The target is an antidote protein of the HigA family from bacteria, the antitoxin half of a toxin–antitoxin pair. The binder is an antibody Fv, with a heavy chain (HC) and a light chain (LC). Residues are numbered sequentially along each chain. Those marked HC or LC belong to the binder, and all others belong to the target.

Target sequence: MIPEFAGTAESVSRDEGLYRPHPGDVFKRRCLSKSRLKQPEIAALMGISPKHLSRFINGHVSVQIELARKLESVTNISAAAWLNYQNAYDLYKTSSSKPAKQLIYG

Starting design: VH: QVKLVQSGAEVKKPGASVKVSCKASGYTFTDYFIAWVRQAPGQGLEWIGEIHPANGFTNYAQKFQGRATMTADTSTSTVYMELSSLRSEDTAVYYCARLNLYILALDVWGQGTTVTVSS VL: DIQMTQSPSSLSASVGDRVTITCQASQDINKYLNWYQQKPGKAPKLLIYYANNLLSGVPSRFSGSGSGTDYTFTISSLQPEDIATYYCQQDSELPVTFGGGTKVEIK

Predicted complex (target, then binder):
């Protein structure tokens, strides 16, 4: 039996363009929606300004390592998970990659 | 493979409590919420609530507030849902399901646990 | 709470027919709407999230559309294995709520 080579680089597909929420929307809908604290109080607990928190919630601030650790501290959702949500959103928002004229192997 | 495996069928009398378990495998247990959804015979789906296993944070539908209690055991990757003061209308199949926060949808479901409440 | 009104409650169609199910939310849910398939005796299975995003491995004959309060689920060419009950579900705010379901049968 000869293996089929349909798995060439041309046949590889990726889930680019599938919707992924911004981490701020995840925070708003799963963490913030049931908080008894107001946004300025939450920002104070995180050690960030209320404006910075508001921009994050509204999708204008990306999660980087420092913010991910602060989010972990108030949500107990891991910093790694927050960074992963951000990466998924970023790949969704940017254009799909174009294949290079050739792969580097060779 | 991501899997949720639930405990077996239960038969209870009115006024009793039931505790259903949901064991997770194949993913980072503490990074996902687990929701509980029930379905009475011939009826639709009804959300009971959800738990975040890492910290025990819960959200309950108002109808179940005070009667439902969800807990998690991270050492066994298991979530529990206890429903107290059972009535005949609590007869249903109880499902646990994983909330995938990457897409905000219930992407993996347990097989269901039938709870029958009869006098 | 957001109420989800799903219609029809049941339908019968022939193999190959186009099937359309609608779901109306009591307020704007901003496309945070998911579709599930449930076969008899089985747990529900996620097919579509965020109104129109097909989960990997779901056949392309399934699709979703809509925005605001009005959403539509379509099976472009009904197959025998599509006999099931279909549910919409909003995830715009807690508590999570489901539509009443649509039972799809082959006539």
């Amino acid at each position: 039996m000869i293996p089929e080579f349909a798995g060439t680089a041309e046949s590889v597909s990726r889930d680019e363009g599938l919707y992924r929420p911004h981490p701020g929307d995840v925070f708003k809908r799963r963490c913030l929606s049931k908080s008894r604290l107001k946004q300025p109080e939450i920002a104070a607990l995180m050690g960030i300004s209320p404006k910075h928190l508001s921009r994050f919630i509204n999708g204008h601030v990306s999660v980087q390592i420092e913010l991910a650790r602060k989010l972990e501290s108030v949500t107990n959702i891991s910093a790694a998970a927050w960074l992963n949500y951000q990466n998924a959103y970023d790949l969704y928002k940017t254009s799909s990659s174009k294949p290079a004229k050739q792969l580097i192997y060779g | 493979q991501v899997k949720l495996v639930q405990s077996g069928a239960e038969v209870k009398k009115p006024g009793a409590s039931v505790k259903v378990s949901c064991k997770a495998s194949g993913y980072t247990f503490t990074d996902y919420f687990i929701a509980w959804v029930r379905q009475a015979p011939g009826q639709g789906l009804e959300w009971i609530g959800e738990i975040h296993p890492a910290n025990g944070f819960t959200n309950y539908a108002q109808k179940f507030q005070g009667r439902a209690t969800m807990t998690a055991d991270t050492s066994t990757s298991t979530v529990y849902m206890e429903l107290s003061s059972l009535r005949s209308e609590d007869t249903a199949v109880y499902y646990c399901a994983r909330l995938n926060l990457y897409i905000l949808a219930l992407d993996v479901w347990g097989q269901g646990t039938t709870v029958t409440v009869s006098s | 709470d957001i109420q989800m009104t799903q219609s029809p409650s049941s339908l019968s169609a022939s193999v190959g027919d186009r099937v359309t199910i609608t779901c109306q939310a009591s307020q704007d849910i901003n496309k945070y709407l998911n579709w599930y398939q449930q076969k008899p005796g089985k747990a529900p299975k996620l097919l579509i999230y965020y109104a129109n995003n097909l989960l990997s491995g779901v056949p392309s004959r399934f699709s979703g559309s809509g925005s605001g309060t009005d959403y539509t689920f379509t099976i472009s060419s009904l197959q025998p294995e599509d006999i099931a009950t279909y549910y919409c579900q909003q995830d715009s705010e807690l508590p999570v709520t489901f539509g009443g379901g649509t039972k799809v049968e082959i006539k």

No measured affinities support anything below: the structures and the outcomes alike were computed.

In the starting model, the binder sat over a strongly basic patch, with Arg29, Arg30 and Lys34 near its center. HC Glu50 and LC Asp91 formed salt bridges there. HC Leu101 and HC Tyr102 packed on a greasier area around Val26, Tyr85 and Ala88, while HC His52 and HC Asn55 met the loop at Thr75 to Ile77. On the other side, LC Tyr32, Tyr49, Tyr50 and Asn53 surrounded Leu18, Tyr19 and Arg20.

## Trial 1: LC V96L

The first substitution enlarged a CDR-L3 side chain. LC Val96 sat near the edge of the contact, only grazing Arg30. The mutant scored level with the starting design, which remained the running best. LC Leu96 still only grazed Arg30, although HC Leu104 now packed on Arg29. One extra carbon probably changed too little to matter.

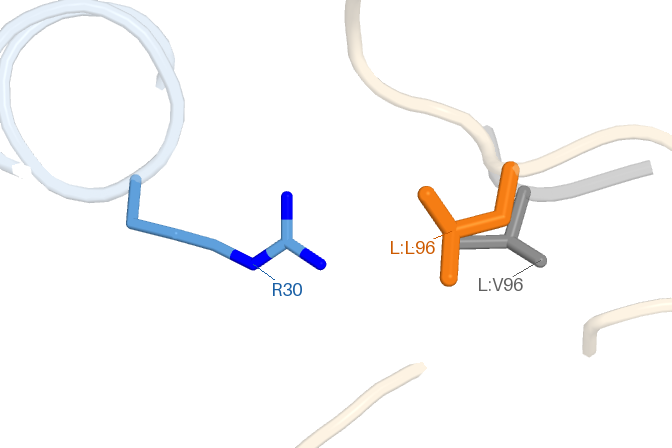
LC V96L beside Arg30, with the old side chain in gray, the new one in orange and the target in blue. Only one of the repeated predictions is pictured each time, with dashes for its possible hydrogen bonds; the text counts only contacts that most of the models share.

## Trial 2: HC N59F and LC D91Q

HC Asn59, in CDR-H2, packed on Lys34. LC Asp91, in CDR-L3, made salt bridges with Arg29 and Arg30, and its backbone hydrogen-bonded to Arg29. The calculation strongly favored the mutant, which became the running best. The binder shifted: HC Phe33 now packed on Ile77 and HC Glu50 formed a salt bridge with Lys34. HC Phe59 merely brushed Lys34, and LC Gln91 kept a hydrogen bond to Arg30. The new contacts elsewhere may have outweighed the lost charge pairing, but the two substitutions cannot be separated.

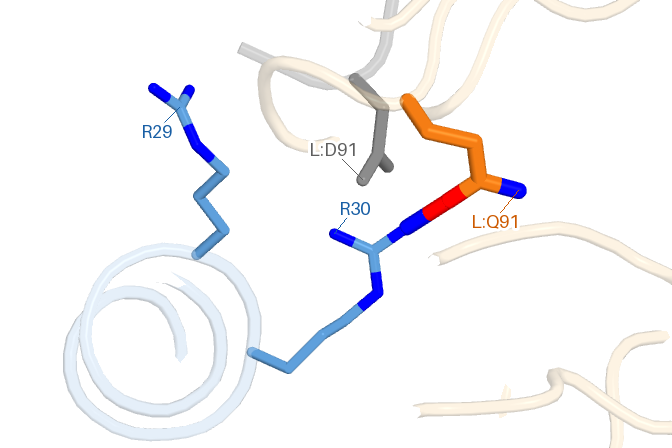
LC D91Q facing Arg29 and Arg30.

## Trial 3: HC L99D/L101W

Both substitutions fell in CDR-H3. HC Leu99 packed on Arg30, and HC Leu101 packed on Val26, Arg30 and Tyr85. The mutant scored above the running best and replaced it. HC Asp99 formed a salt bridge with Arg30, while HC Trp101 kept its predecessor's contacts and added Ile77. The binder shifted again, and HC Asn55 regained its packing on Asn76. An acid facing an arginine and a large aromatic ring on a greasy surface both suit their surroundings, though the pair was tested only together.

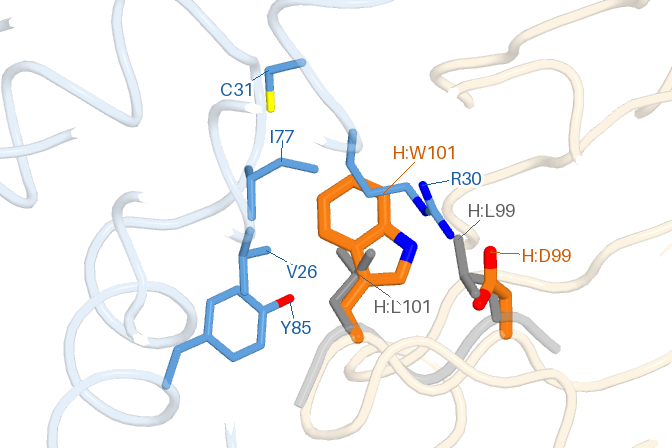
HC L99D and L101W among Val26, Arg30, Cys31, Ile77 and Tyr85.

## Trial 4: HC W101D/Y102L/L104Q and LC N53M

HC Trp101 packed on Val26, Arg30, Ile77 and Tyr85; HC Tyr102 on Asn84, Tyr85 and Ala88; and HC Leu104 on Pro21 and Arg30. In CDR-L2, the side chain of LC Asn53 hydrogen-bonded to the backbone of Tyr19. The combination was expected to hurt badly, so the running best stayed. HC Asp101 did gain salt bridges with Arg29 and Arg30, but it lost Ile77, and HC Leu102 lost Ala88. The likely cost was lost aromatic and greasy surface, which new charge pairs did not repay.

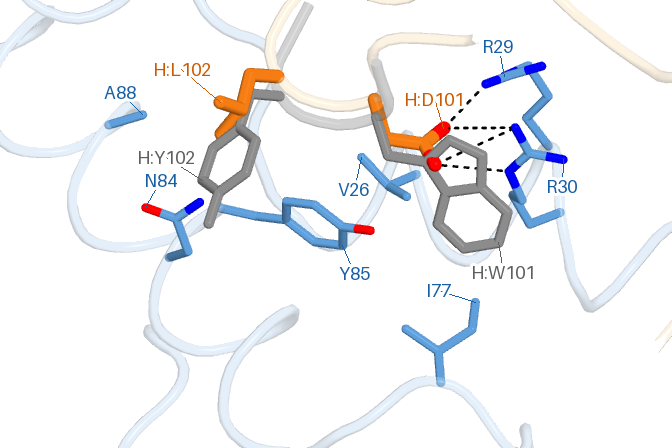
HC W101D and Y102L near Val26, Arg29, Arg30, Ile77, Asn84, Tyr85 and Ala88.

## Trial 5: LC S92D

LC Ser92, in CDR-L3, hydrogen-bonded to Arg29, and the substitution put an acid in its place. The mutant scored below the running best, which was retained. LC Asp92 did form a salt bridge with Arg29, but the binder shifted, and HC Phe33 lost Ile77 while HC Asn55 lost its hydrogen bond to the backbone of Asn76. The local gain in charge pairing may have been offset by these losses in the heavy chain.

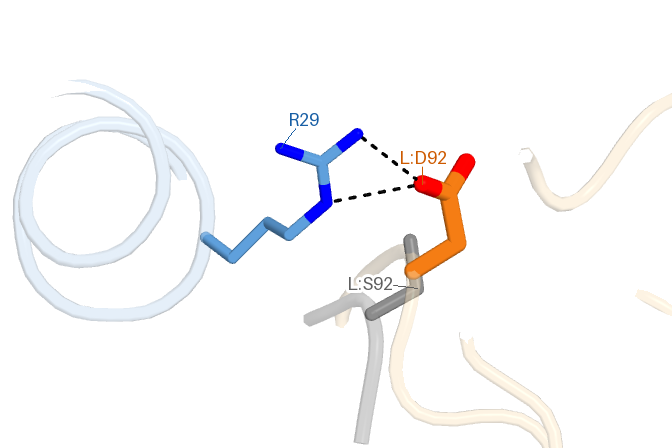
LC S92D opposite Arg29.

## Trial 6: HC I103L and LC N53L

HC Ile103, in CDR-H3, packed on Arg20. LC Asn53 packed on Tyr19 and hydrogen-bonded to its backbone. The calculation disfavored the pair, and the running best was unchanged. HC Leu103 kept its contact with Arg20. LC Leu53 packed on Gly17 and Tyr19 but could not form the hydrogen bond, and LC Tyr49 lost one to the same backbone. Losing polar contacts at Tyr19 is a plausible cause, though the heavy-chain change cannot be excluded.

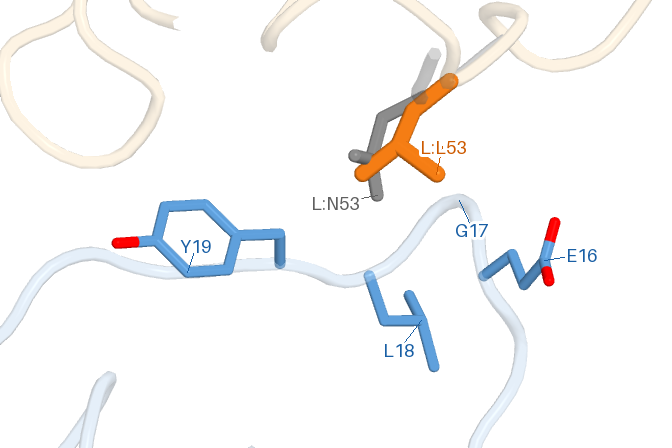
LC N53L near Glu16, Gly17, Leu18 and Tyr19.

## Trial 7: HC Y102Q/L104Q and LC S92E/E93N

HC Tyr102 still packed on Asn84, Tyr85 and Ala88, and HC Leu104 on Pro21 and Arg30. LC Ser92 hydrogen-bonded to Arg29, and LC Glu93 lay close to the basic patch without firm contact. The mutant scored far below the running best, which stayed in place. HC Gln102 lost Ala88, HC Gln104 exchanged packing for a hydrogen bond to Arg30, and LC Glu92 formed a salt bridge with Arg29. LC Asn93 touched nothing steadily. Replacing greasy surface with polar groups probably contributed, but four changes were made at once.

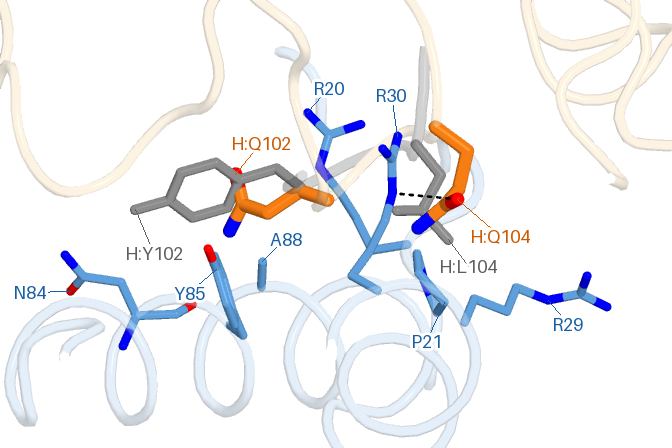
HC Y102Q and L104Q near Arg20, Pro21, Arg29, Arg30, Asn84, Tyr85 and Ala88.

## Trial 8: HC D107M/V108F

These neighbors lie at the end of CDR-H3. HC Asp107 packed on Ala9, and HC Val108 came near it. The substitutions were expected to hurt severely, and the running best held. The model could not place the mutant reliably, so no new contacts can be read from it and the cause remains open.

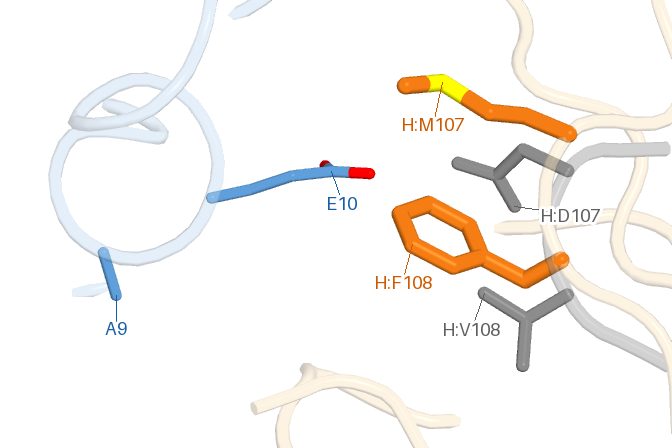
HC D107M and V108F by Ala9 and Glu10.

## Trial 9: LC Y50H

LC Tyr50, in CDR-L2, packed on Tyr19. Swapping it for the smaller aromatic histidine left the score essentially unchanged, and the running best was kept. LC His50 packed on Tyr19 as before, so an aromatic ring of either size seemed to serve here.

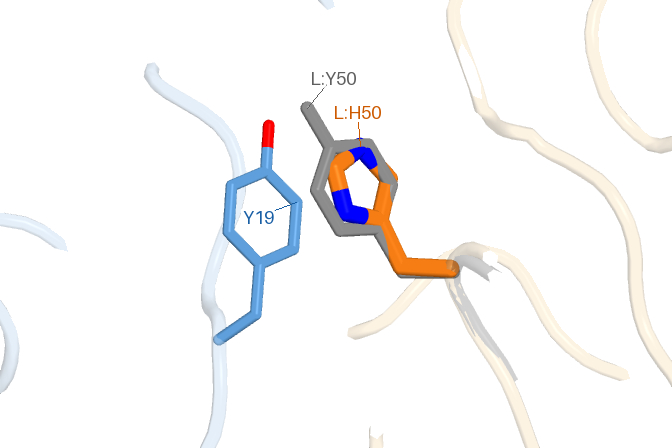
LC Y50H against Tyr19.

## Trial 10: HC F57L

HC Phe57, in CDR-H2, only skimmed Thr75 and Asn76. The mutant scored above the running best and took its place. HC Leu57 touched Thr75 and Ile77 just as lightly, while the backbone of HC Tyr60 gained a hydrogen bond to Lys34. These small changes do not fully explain the improvement.

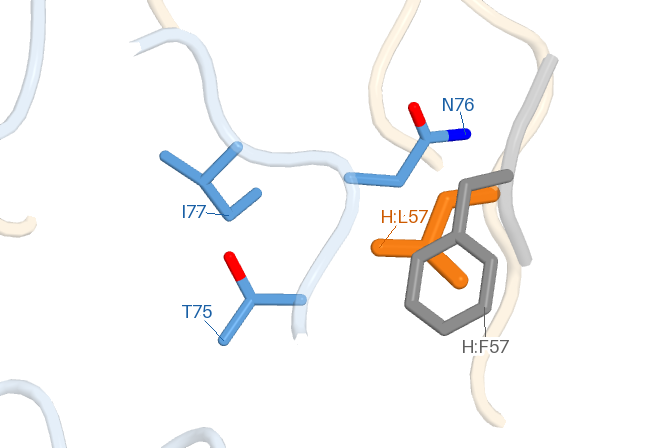
HC F57L near Thr75, Asn76 and Ile77.

## Trial 11: LC S92D

The substitution from Trial 5 returned, now on the newer running best. LC Ser92 again hydrogen-bonded to Arg29. This time the mutant was neither favored nor disfavored, and the running best was not replaced. LC Asp92 formed its salt bridge with Arg29, but HC Tyr60 lost its backbone hydrogen bond to Lys34 and HC Leu104 its packing on Arg29. The gain and the losses may roughly have cancelled.

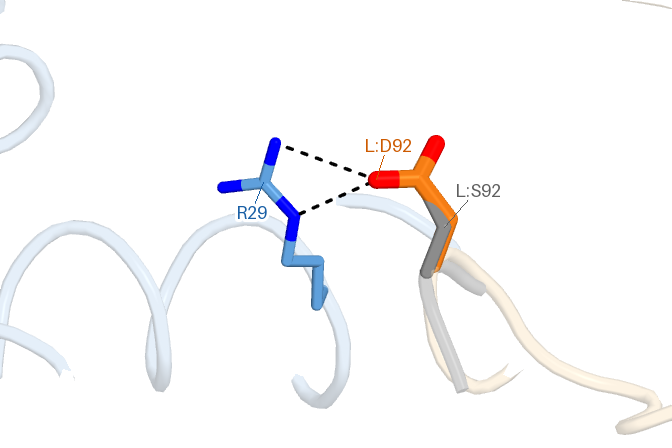
LC S92D opposite Arg29, in the newer background.

## Trial 12: LC N53T

LC Asn53 packed on Leu18 and Tyr19 and hydrogen-bonded to the backbone of Tyr19. The mutant came out even with the running best, which was kept. LC Thr53 retained only the packing on Leu18. The calculation therefore put little value on the lost contacts with Tyr19 in this background.

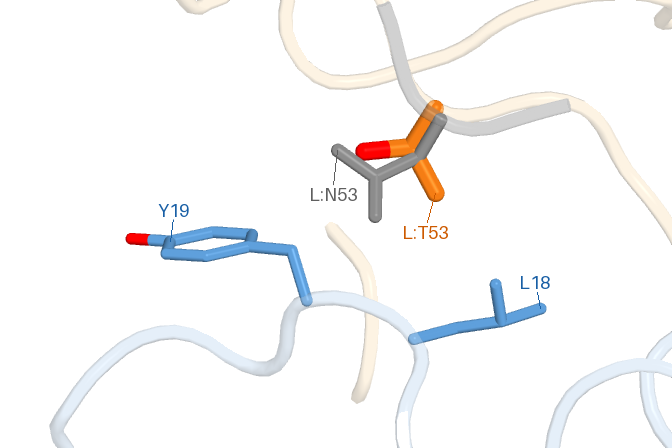
LC N53T near Leu18 and Tyr19.

## Trial 13: LC N30S/Y32A/Y50H/N53T

LC Asn30 packed on Arg29. LC Tyr32 was much busier, hydrogen-bonding to Tyr19 and Asp25 and packing on both, as well as on Pro21 and Arg29. LC Tyr50 packed on Tyr19, and LC Asn53 made the contacts described in Trial 12. The combination scored above the running best and became the new one. LC Ala32 kept only Arg29, LC Ser30 grazed it, LC His50 held Tyr19, and LC Thr53 packed on Leu18 and Tyr19. LC Ser56 gained a hydrogen bond to Asp15. Y50H and N53T had each been neutral alone, so the gain may have come from N30S, Y32A or the combination; the contacts do not settle it.

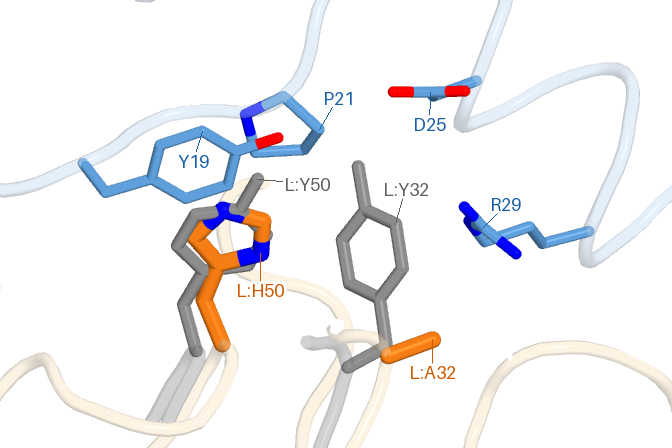
LC Y32A and Y50H around Tyr19, Pro21, Asp25 and Arg29.

## Trial 14: HC L57V and LC S30I/A32V/T53A

HC Leu57 skimmed Thr75 and Ile77, and LC Ser30 grazed Arg29. LC Ala32 packed on Arg29, and LC Thr53 on Leu18 and Tyr19. The calculation strongly disfavored the mutant, so the running best stood. HC Val57 packed on Asn76, and LC Ile30 and LC Val32 still met Arg29, but LC Ala53 had no steady contact. That loss of packing may have contributed, yet it seems too small to explain the whole drop.

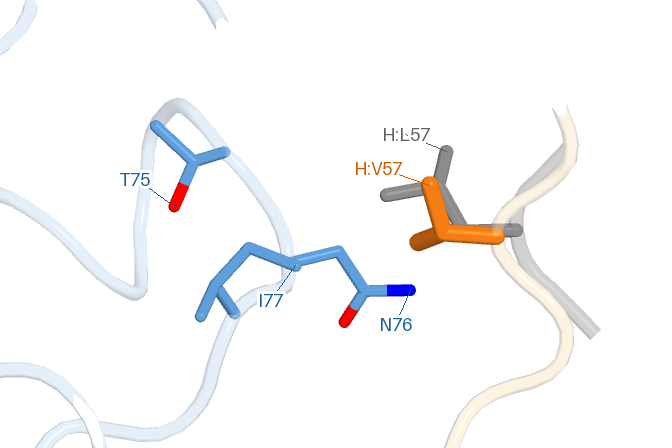
HC L57V near Thr75, Asn76 and Ile77.

## Trial 15: HC F33G and LC Y49R

HC Phe33, in CDR-H1, packed on Ile77. LC Tyr49, a framework residue, packed on Tyr19 and hydrogen-bonded to its backbone and to Arg20. The mutant scored below the running best, which was retained. HC Gly33 made no steady contact. LC Arg49 kept the hydrogen bond to the backbone of Tyr19 but brought a positive charge close to Arg20. Lost aromatic packing and like-charge repulsion are both reasonable suspects.

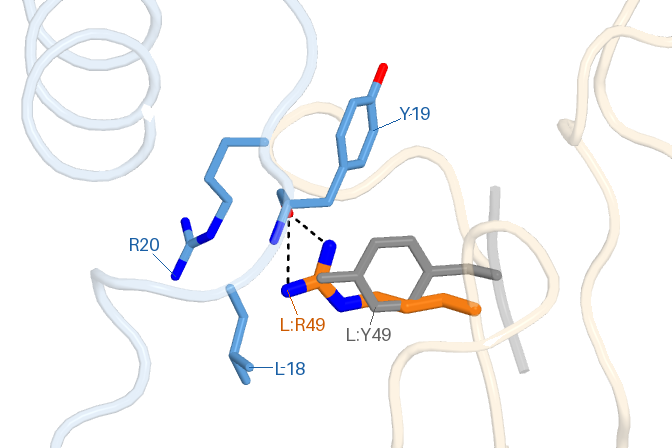
LC Y49R near Leu18, Tyr19 and Arg20.

## Trial 16: HC Y102V/L104Q and LC Y49S/S92N

HC Tyr102 packed on Asn84, Tyr85 and Ala88, and HC Leu104 on Pro21, Val26 and Arg30. LC Tyr49 held Tyr19 and Arg20, and LC Ser92 hydrogen-bonded to Arg29. Together the substitutions were expected to hurt greatly, and the running best remained. The model gave no trustworthy placement, so the new contacts are unknown. The loss of large side chains may have mattered, but no single change can be blamed.

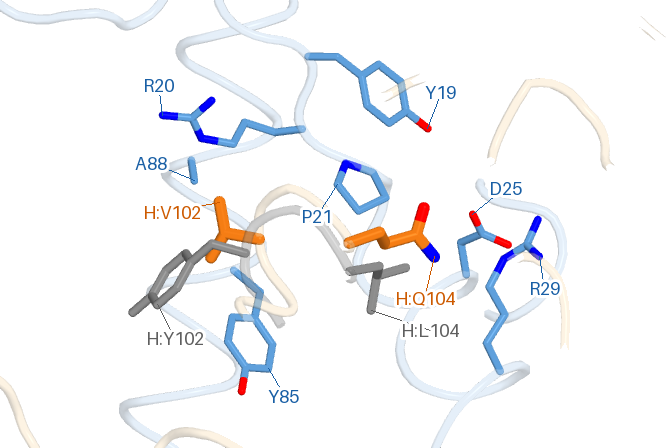
HC Y102V and L104Q near Tyr19, Arg20, Pro21, Asp25, Arg29, Tyr85 and Ala88.

## Trial 17: HC G26Y and LC Y49I

HC Gly26, in CDR-H1, barely approached Glu10, and LC Tyr49 made the contacts given in Trial 15. The mutant matched the running best without displacing it. HC Tyr26 found no steady contact. LC Ile49 packed on Leu18 instead of Tyr19, and LC Gln91 gained a hydrogen bond to Arg29, while LC Thr53 and LC Ser56 lost their contacts. New greasy packing may have balanced the lost polar contacts.

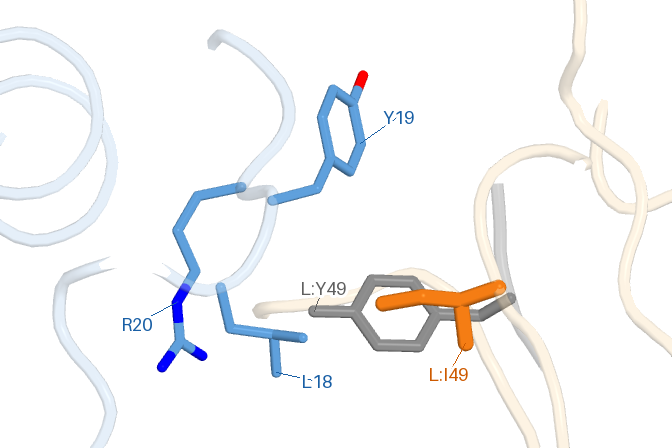
LC Y49I near Leu18, Tyr19 and Arg20.

## The final design

The mutant from Trial 13 was the overall best, and it scored far above the starting design.

Final design: VH: QVKLVQSGAEVKKPGASVKVSCKASGYTFTDYFIAWVRQAPGQGLEWIGEIHPANGLTFYAQKFQGRATMTADTSTSTVYMELSSLRSEDTAVYYCARDNWYILALDVWGQGTTVTVSS VL: DIQMTQSPSSLSASVGDRVTITCQASQDISKALNWYQQKPGKAPKLLIYHANTLLSGVPSRFSGSGSGTDYTFTISSLQPEDIATYYCQQQSELPVTFGGGTKVEIK

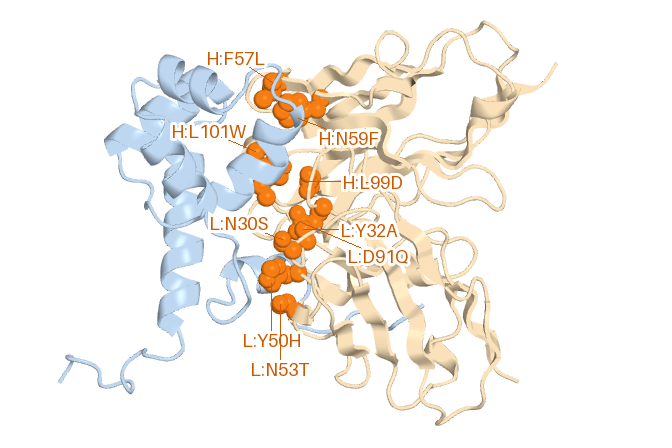
The whole final complex, with the target in pale blue, the binder in pale orange and the side chains that differ from the start as orange spheres.

## What this target wants from a binder

The predictions favored a heavy chain that covers the greasy surface around Val26, Ile77, Tyr85 and Ala88 with large side chains. HC Trp101 and HC Tyr102 did this in the final model, helped by HC Leu104 and HC Phe33. Every mutant that replaced HC Tyr102 and HC Leu104 with smaller or more polar residues scored far worse, though always with other changes alongside.

The basic patch favored acids and hydrogen-bonding groups, but only in the right places. HC Asp99 paired with Arg30 in a mutant that improved, whereas an acid at HC 101 came with a large loss, and one at LC 92 never helped. LC Gln91 replaced an acid in a mutant that scored far better. A new salt bridge was thus no guarantee of a better score.

Around Tyr19, the light chain had more freedom. Histidine served as well as tyrosine at LC 50, and threonine as well as asparagine at LC 53, while leucine or alanine at LC 53 appeared only in mutants that scored lower. At LC 49, isoleucine was tolerated, but arginine, close to Arg20, is best avoided, with the caution that it was tested alongside the loss of HC Phe33. The end of CDR-H3, at HC Asp107 and HC Val108, is also best left alone, although the predictions did not show why.